# Fitting a minibinder to a HEAT repeat surface

How can a small protein cover an oily patch while accommodating the charges around it? Burying hydrocarbon is generally favorable, but a charged group stripped of water needs a new partner. This is the problem posed by a HEAT repeat domain-containing protein from Nitrospirota, whose helices present aliphatic side chains beside acidic ones.

Target sequence: MQDEEMKAMLIEYMGRGFLDNIIALFRQDASVYPFIADMLGDESIHVRLGTVALVEELVKDHGQELRAAVPGLIGLLKHENPTIRGDAASVLGTIRDPSAQKALTASLEDAHPGVREAAREALADIG

Starting minibinder: MKKEEIKEIFEELGLEYNEEYIDKYKPFFDYFGAILSKKKLIRYFRFYLEENESPEEVLKIFQ

Structure prediction before any mutation:
Amino acid sequence: MQDEEMKAMLIEYMGRGFLDNIIALFRQDASVYPFIADMLGDESIHVRLGTVALVEELVKDHGQELRAAVPGLIGLLKHENPTIRGDAASVLGTIRDPSAQKALTASLEDAHPGVREAAREALADIG
Amino acid sequence: MKKEEIKEIFEELGLEYNEEYIDKYKPFFDYFGAILSKKKLIRYFRFYLEENESPEEVLKIFQ
Repeated sequence: MQDEEMKAMLIEYMGRGFLDNIIALFRQDASVYPFIADMLGDESIHVRLGTVALVEELVKDHGQELRAAVPGLIGLLKHENPTIRGDAASVLGTIRDPSAQKALTASLEDAHPGVREAAREALADIG
Repeated sequence: MKKEEIKEIFEELGLEYNEEYIDKYKPFFDYFGAILSKKKLIRYFRFYLEENESPEEVLKIFQ
């Protein structure tokens, strides 16, 4: 019912190291996939790295569901924190949804060289 | 993940190699090394080191 409560729970549990439980939830419930962008945009590095690992596991057999996360991840390409912009570009490359190509092409002009490199590699992965 | 691979990661990230630290953090490298390639692991950690300026804080992420 309340998306803010679900988002807060996912972020809290990821920060506590409950990655396997979160993976199991995502394999069972397609409605939570848009929260991936919220989790990748969190201030906690624990949450962000756990979210990267979550996507790496889900792409093996839930790649279609991961497309629901793409619009929010594209939004993160404009985040003030260059680390989050770089992580978002890399995760978009992992998902390989062609709908991200235009936004990733714009990230080739990012002020941060690491973000430009991540965008270049993501575009190569999407192909 | 073998200790030599972990040593290579430390060197690439500019972290001091310490056998006691390797033993302490090996479960992290074993777990995430099974999920992320070494290249991706280095890429994400390099960003996090830039953000925090403290290698010990970055290594504590998943203890």

All structures and binding changes here are computed by a model, and none is measured.

Helices 2 and 3 of the 63-residue binder supply most of the starting interface. They cover the target's nonpolar Leu19, Ile45, Leu49, Val52 and Ala53 and meet its acidic Asp20, Glu56, Asp87 and Glu121. Each variant is made from, and compared with, the best design so far, called the incumbent. Substitutions are always in the binder.

## Helix 3 and its approaches

The first variant has asparagine in place of Phe28, valine in place of Leu36 and isoleucine in place of Phe47. On the target, Phe28 touches Leu49, Leu36 touches Glu56, and Phe47 covers Thr83, Gly86 and Gly114. Predicted affinity falls. No reliable pose emerges, so lost nonpolar surface is only a possible cause.

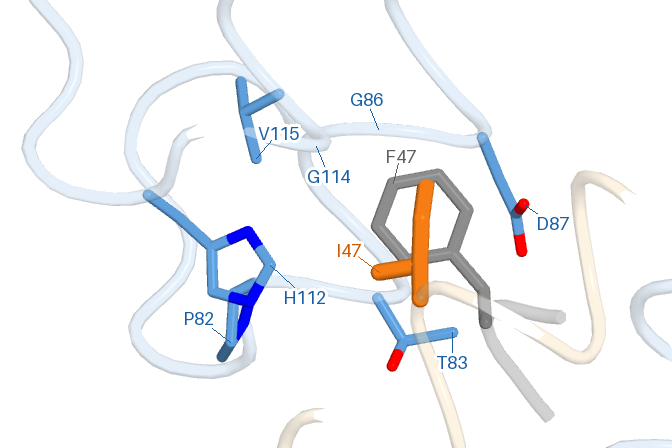
Isoleucine (new side chain, orange) in place of Phe47 (old, gray), with target residues including Thr83, Gly86 and Gly114 in blue. In every panel, a dashed line is a polar contact in that particular model; only those that persist from model to model count as bonds in the text.

Next comes arginine in place of Lys40, a helix 3 residue that forms a salt bridge with target Glu56 and a hydrogen bond with target Thr94. The variant scores level with the incumbent, which stays. Arginine keeps both bonds and also pairs with target Asp125, but packing against Glu56 lapses, perhaps offsetting the gain.

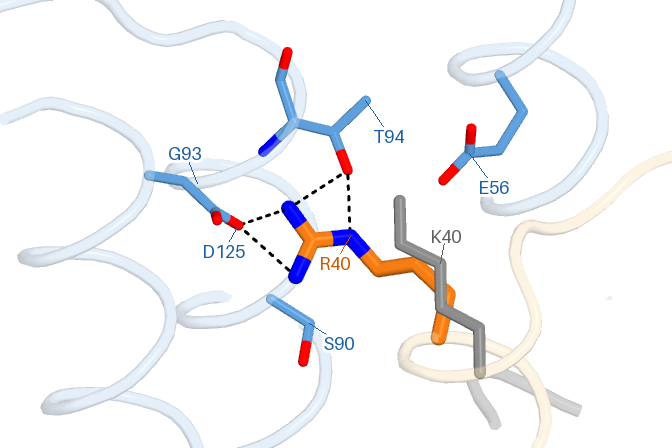
Arginine in place of Lys40, near target Glu56, Thr94 and Asp125.

Consider serine in place of Leu36, leucine in place of Phe47 and serine in place of Glu50. The original residues meet the target at Glu56, the Thr83 patch and His112, respectively. By the model, this variant is less likely to bind. Its placement is uncertain, and no single substitution can be blamed.

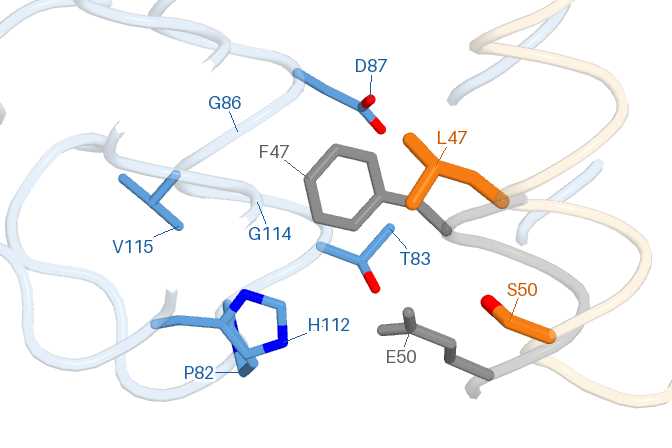
Leucine in place of Phe47 and serine in place of Glu50, near target Thr83, His112 and Gly114.

Another variant puts tyrosine in place of Ile35, phenylalanine in place of Tyr44 and leucine in place of Phe47. Ile35, on helix 2, rests against target Ala53 and Glu57; Tyr44 meets target Val52, Asp87 and Ser90; Phe47 covers the Thr83 patch. Predicted affinity rises, and all three substitutions pass into the new incumbent.

Tyr35 keeps the old contacts, reaches target Leu19 and Ile23, and hydrogen bonds to target Asp20. Phe44 adds target Leu49, while Leu47 still lies over the glycines. Broader nonpolar coverage may explain the gain, although the contributions cannot be separated.

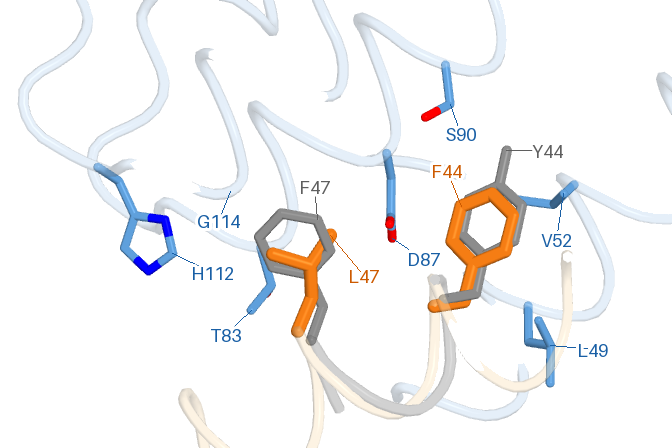
Leucine in place of Phe47 and phenylalanine in place of Tyr44, near target Leu49, Val52, Asp87 and Gly114.

Now take histidine in place of Tyr48, whose ring contacts target Ile45, Leu49, Thr83 and Asp87, with a hydrogen bond to the last. The substitution is predicted to stabilize the complex and is carried forward. His48 touches only Ile45 and Thr83, but binder Leu41 now reaches target Leu49 and binder Phe44 reaches target Ile45. In this setting, a smaller ring may let its neighbors settle more closely.

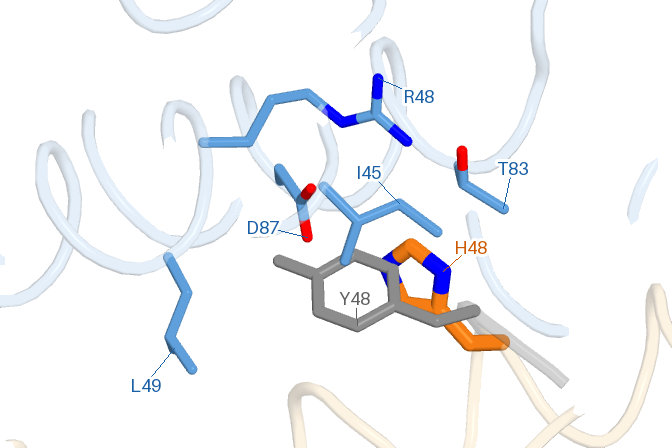
Histidine in place of Tyr48, near target Ile45, Thr83 and Asp87.

Tyrosine in place of Phe44 restores a hydroxyl to a ring lying against target Ile45, Leu49 and Asp87. This variant scores below the incumbent. The ring trades Ile45 for target Val52, and binder Leu41 leaves Leu49. The hydroxyl finds no hydrogen bond on the target, so it probably pays for desolvation without compensation.

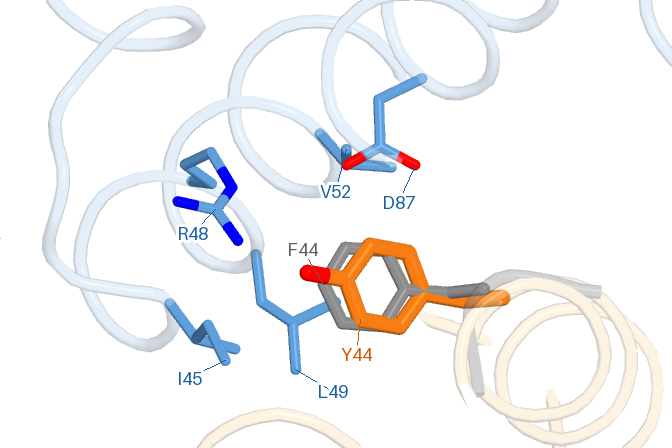
Tyrosine in place of Phe44, near target Leu49, Val52 and Asp87.

## The helix 2 face and its neighbors

The next variant combines phenylalanine in place of Tyr31, isoleucine in place of Phe32 and glutamine in place of Lys40. On the target, Tyr31 hydrogen bonds to the backbone of Gly17 and Leu19, Phe32 touches His46 and Leu49, and Lys40 pairs with Glu56. Predicted affinity is essentially unchanged, and the incumbent stands. Phe31 still touches Leu19, Ile32 keeps Leu49, and Gln40 hydrogen bonds to Glu56. Neither the hydroxyl nor the salt bridge appears indispensable.

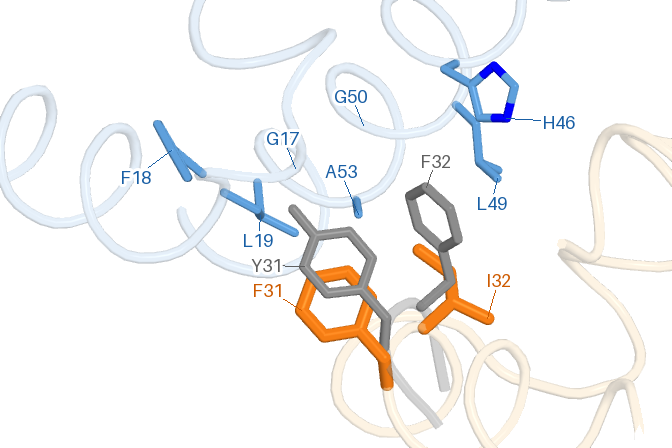
Phenylalanine in place of Tyr31 and isoleucine in place of Phe32, near target Leu19, His46 and Leu49.

Isoleucine in place of Tyr31, glutamine in place of Tyr35 and threonine in place of Leu47 alter the rings on target Leu19 and the side chain over target Thr83. The variant scores far below the incumbent. The model cannot place it with confidence, leaving the loss of aromatic packing a tentative explanation.

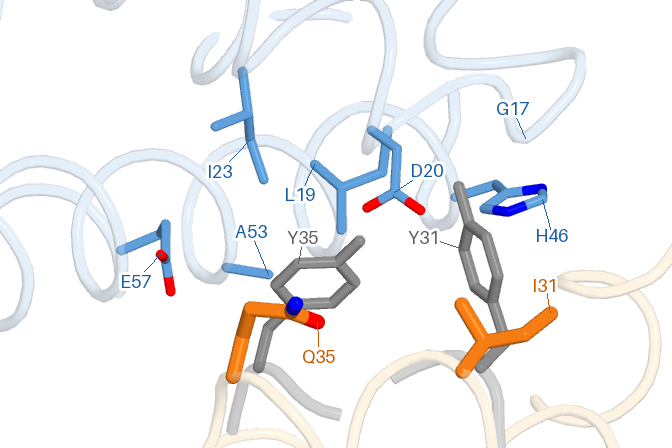
Glutamine in place of Tyr35 and isoleucine in place of Tyr31, near target Leu19, Asp20 and Ile23.

On helices 3 and 4, take alanine in place of Leu47, glutamine in place of His48 and serine in place of Ile61. Between them, the old residues cover target Ile45, Thr83, Gly86 and Gly114. Predicted affinity falls. Ala47 only grazes Thr83, Gln48 retains just Ile45, and Ser61 scarcely reaches target His46, suggesting that too little surface is buried.

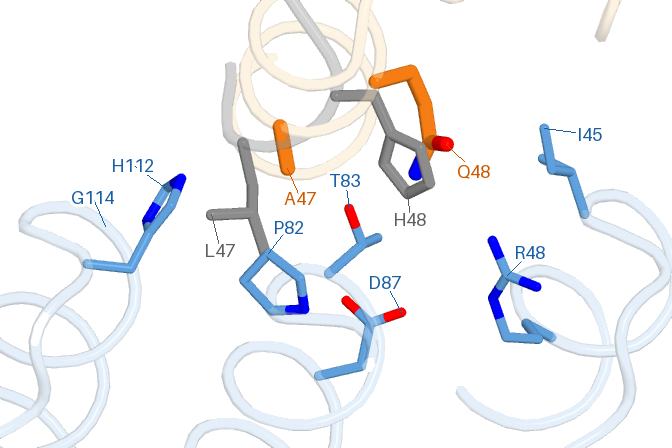
Alanine in place of Leu47 and glutamine in place of His48, near target Ile45, Thr83 and Gly114.

Threonine in place of Tyr31 changes only the residue that lies on target Gly17 and Leu19. It is predicted to destabilize the complex. Thr31 makes no lasting contact, and binder Leu41 and Phe45 lose touch with target Leu49. Since phenylalanine is tolerated here in an earlier combination, the ring's reach probably matters more than a hydroxyl.

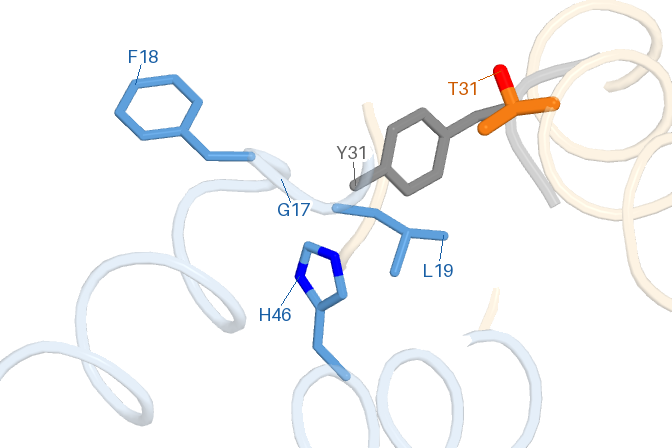
Threonine in place of Tyr31, near target Gly17 and Leu19.

Now consider tyrosine in place of Phe28, tryptophan in place of Tyr31 and glutamate in place of Lys40, residues that meet target Leu49, Leu19 and Glu56, respectively. By the model, binding becomes much less likely. Trp31 still lies against Leu19, but Tyr28 has no stable contact and Glu40 puts a negative charge beside Glu56. Repulsion and poorer coverage of Leu49 may both contribute.

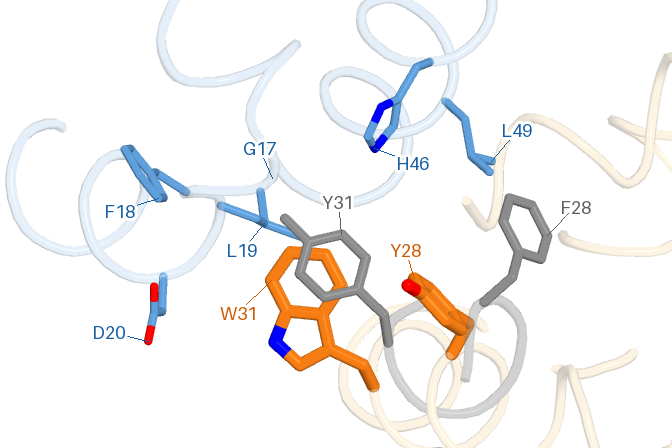
Tryptophan in place of Tyr31 and tyrosine in place of Phe28, near target Gly17, Leu19 and Leu49.

Methionine in place of Phe28, leucine in place of Phe32 and phenylalanine in place of Leu41 all change residues touching target Leu49. Predicted affinity falls sharply. Leu32 keeps that contact, while Met28 and Phe41 do not engage the target consistently. All the replacements are nonpolar, so shape seems to matter as well as hydrophobicity.

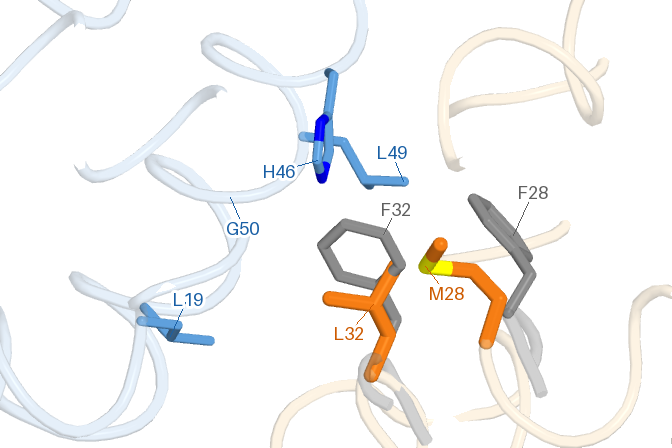
Leucine in place of Phe32 and methionine in place of Phe28, near target His46 and Leu49.

## The central patch and its polar rim

One variant carries glycine in place of Tyr35, isoleucine in place of Phe44 and tyrosine in place of His48. Tyr35 spans target Leu19 and Ala53, while Phe44 and His48 share target Ile45. The combination is predicted to destabilize the complex severely, and it yields no dependable pose. Glycine removes a whole side chain and tends to weaken helices, which may be part of the cause.

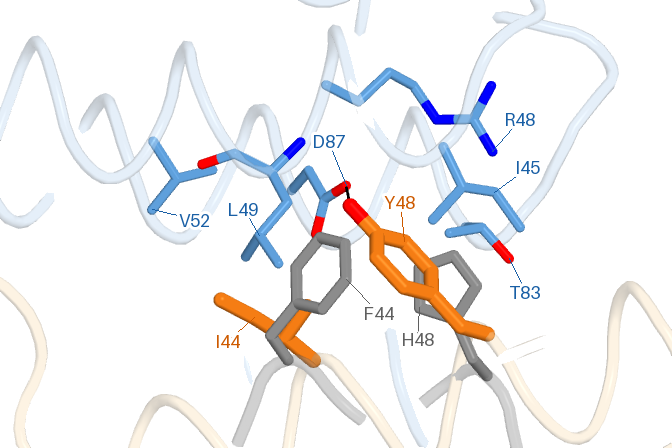
Tyrosine in place of His48 and isoleucine in place of Phe44, near target Ile45, Leu49 and Asp87.

Next are arginine in place of Tyr31, leucine in place of Arg43 and alanine in place of Phe44. On the target, Tyr31 covers Leu19, Arg43 forms a salt bridge with Glu121, and Phe44 sits on Ile45, Leu49 and Asp87. This variant scores well below the incumbent, with its binding geometry unresolved. Losing aromatic rings and an ion pair together plausibly accounts for the large drop.

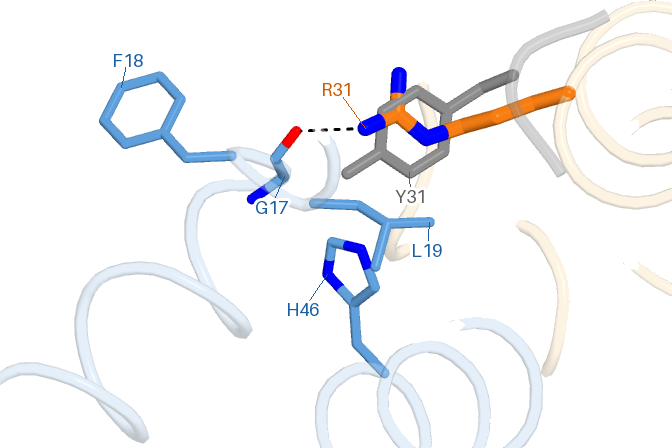
Arginine in place of Tyr31, near target Gly17, Phe18 and Leu19.

Along helix 3, aspartate in place of Lys40, phenylalanine in place of Arg43 and methionine in place of Leu47 change the partners of target Glu56, Glu121 and Thr83. Predicted affinity falls. Phe43 finds target Ala118, and Met47 touches target Thr83, His112 and Gly114. However, the salt bridges are gone and Asp40 sits near the like-charged Glu56, which probably outweighs the new packing.

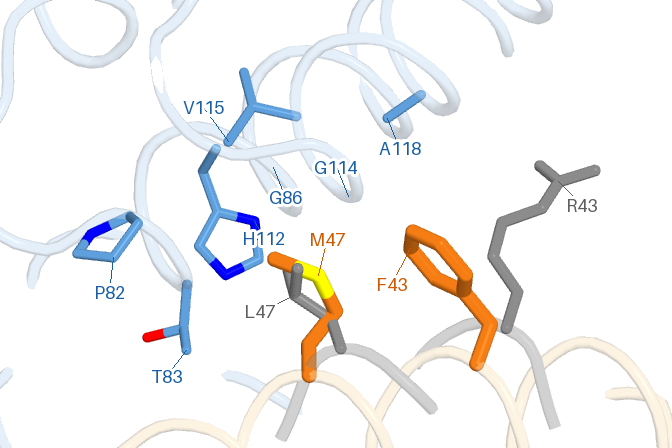
Methionine in place of Leu47 and phenylalanine in place of Arg43, near target Thr83, His112 and Ala118.

Take tyrosine in place of Lys40, glutamate in place of His48 and threonine in place of Glu51. On the target, Lys40 bonds to Glu56 and Thr94, His48 touches Ile45 and Thr83, and Glu51 hydrogen bonds to His112. The model finds this variant less likely to bind. Binder Glu48 gains a salt bridge with target Arg48, and both it and Thr51 hydrogen bond to Thr83, while Tyr40 touches only target Val52. The new polar bonds apparently do not repay those lost.

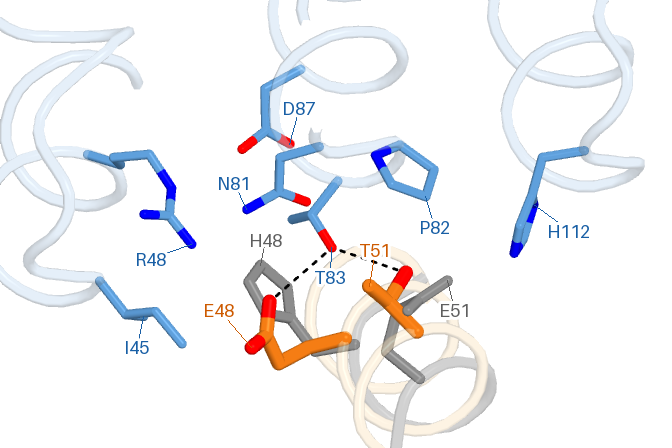
Glutamate in place of His48 and threonine in place of Glu51, near target Arg48, Pro82 and Thr83.

## The loop between helices 2 and 3

Consider isoleucine in place of Leu36, arginine in place of Phe45 and arginine in place of Glu50. In the incumbent, Leu36 nestles among target Leu49, Val52, Ala53 and Glu56; Phe45 also touches Leu49, and Glu50 rests on target His112. Predicted affinity falls steeply. No trustworthy pose shows why, although a charge introduced beside Leu49 could be costly.

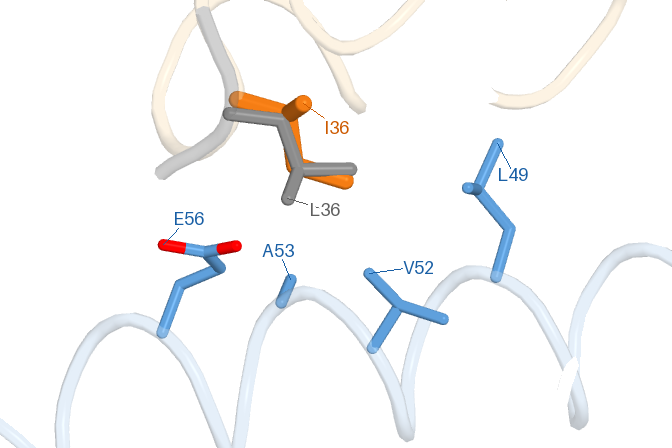
Isoleucine in place of Leu36, near target Leu49, Val52, Ala53 and Glu56.

Tyrosine in place of Leu36 changes that same loop residue alone, at its seat against target Val52 and Ala53. The variant scores far below the incumbent, and the model settles on no convincing arrangement. The space may be too tight for a long, rigid ring.

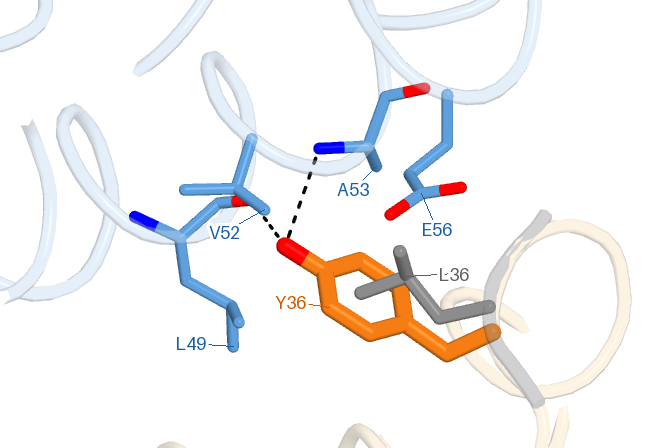
Tyrosine in place of Leu36, near target Leu49, Val52, Ala53 and Glu56.

Another variant joins isoleucine in place of Leu36, tyrosine in place of His48 and lysine in place of the binder's Glu57. Leu36 has the contacts just described, His48 touches target Ile45 and Thr83, and Glu57, on helix 4, has no persistent target partner. Predicted affinity rises greatly, and this variant becomes the incumbent.

Ile36 rests on target Val52 and Ala53, Tyr48 touches Ile45, and Lys57 still lacks a steady partner. Elsewhere, binder Phe32 gains target Ala53, Phe44 gains target Arg48, and the Leu47 backbone hydrogen bonds to target Thr83, although Tyr31 loses its bonds to the target backbone. The interface may have reseated, and lysine may complement the acidic target from a distance. The contacts do not clearly explain so large a gain, and no substitution earns sole credit: isoleucine at 36 and tyrosine at 48 each also occur in variants that score poorly.

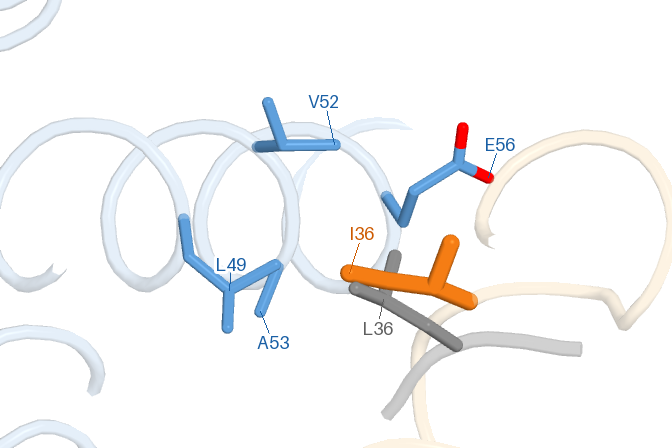
Isoleucine in place of Leu36, near target Leu49, Val52, Ala53 and Glu56.

## The whole interface

That variant is the best overall, scoring far above the starting design with a confidently predicted interface. It differs from the start by carrying Tyr35, Ile36, Phe44, Leu47 and Lys57, with position 48 back at tyrosine.

Final sequence: MKKEEIKEIFEELGLEYNEEYIDKYKPFFDYFGAYISKKKLIRFFRLYLEENESPEKVLKIFQ

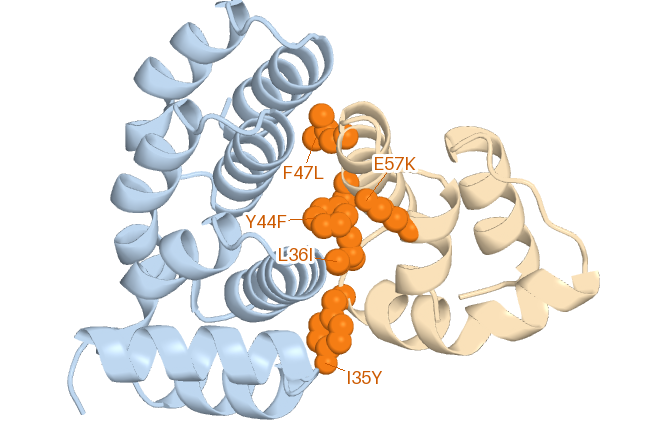
The final complex, with the target pale blue, the binder pale orange and side chains that differ from the start as orange spheres.

The predictions favor a closely fitted nonpolar center, with binder Phe28, Phe32 and Phe44 around target Leu49. They also favor a ring at binder position 31 against target Leu19, and a tyrosine at 35 that combines packing with a hydrogen bond to target Asp20. Leucine or isoleucine suits position 36, and leucine at 47 covers the target's glycine patch. Histidine or tyrosine can serve at 48, apparently depending on the rest of the sequence. The preferences at 31, 36 and 44 have support from single substitutions, whereas most others rest on combinations.

At the rim, the predictions favor lysine, arginine or possibly glutamine at binder position 40 facing target Glu56, and arginine at 43 facing target Glu121. They disfavor acidic residues at 40, tyrosine at 36, an unpaired hydroxyl at 44, and small or charged replacements for the phenylalanines that cover the target's nonpolar center.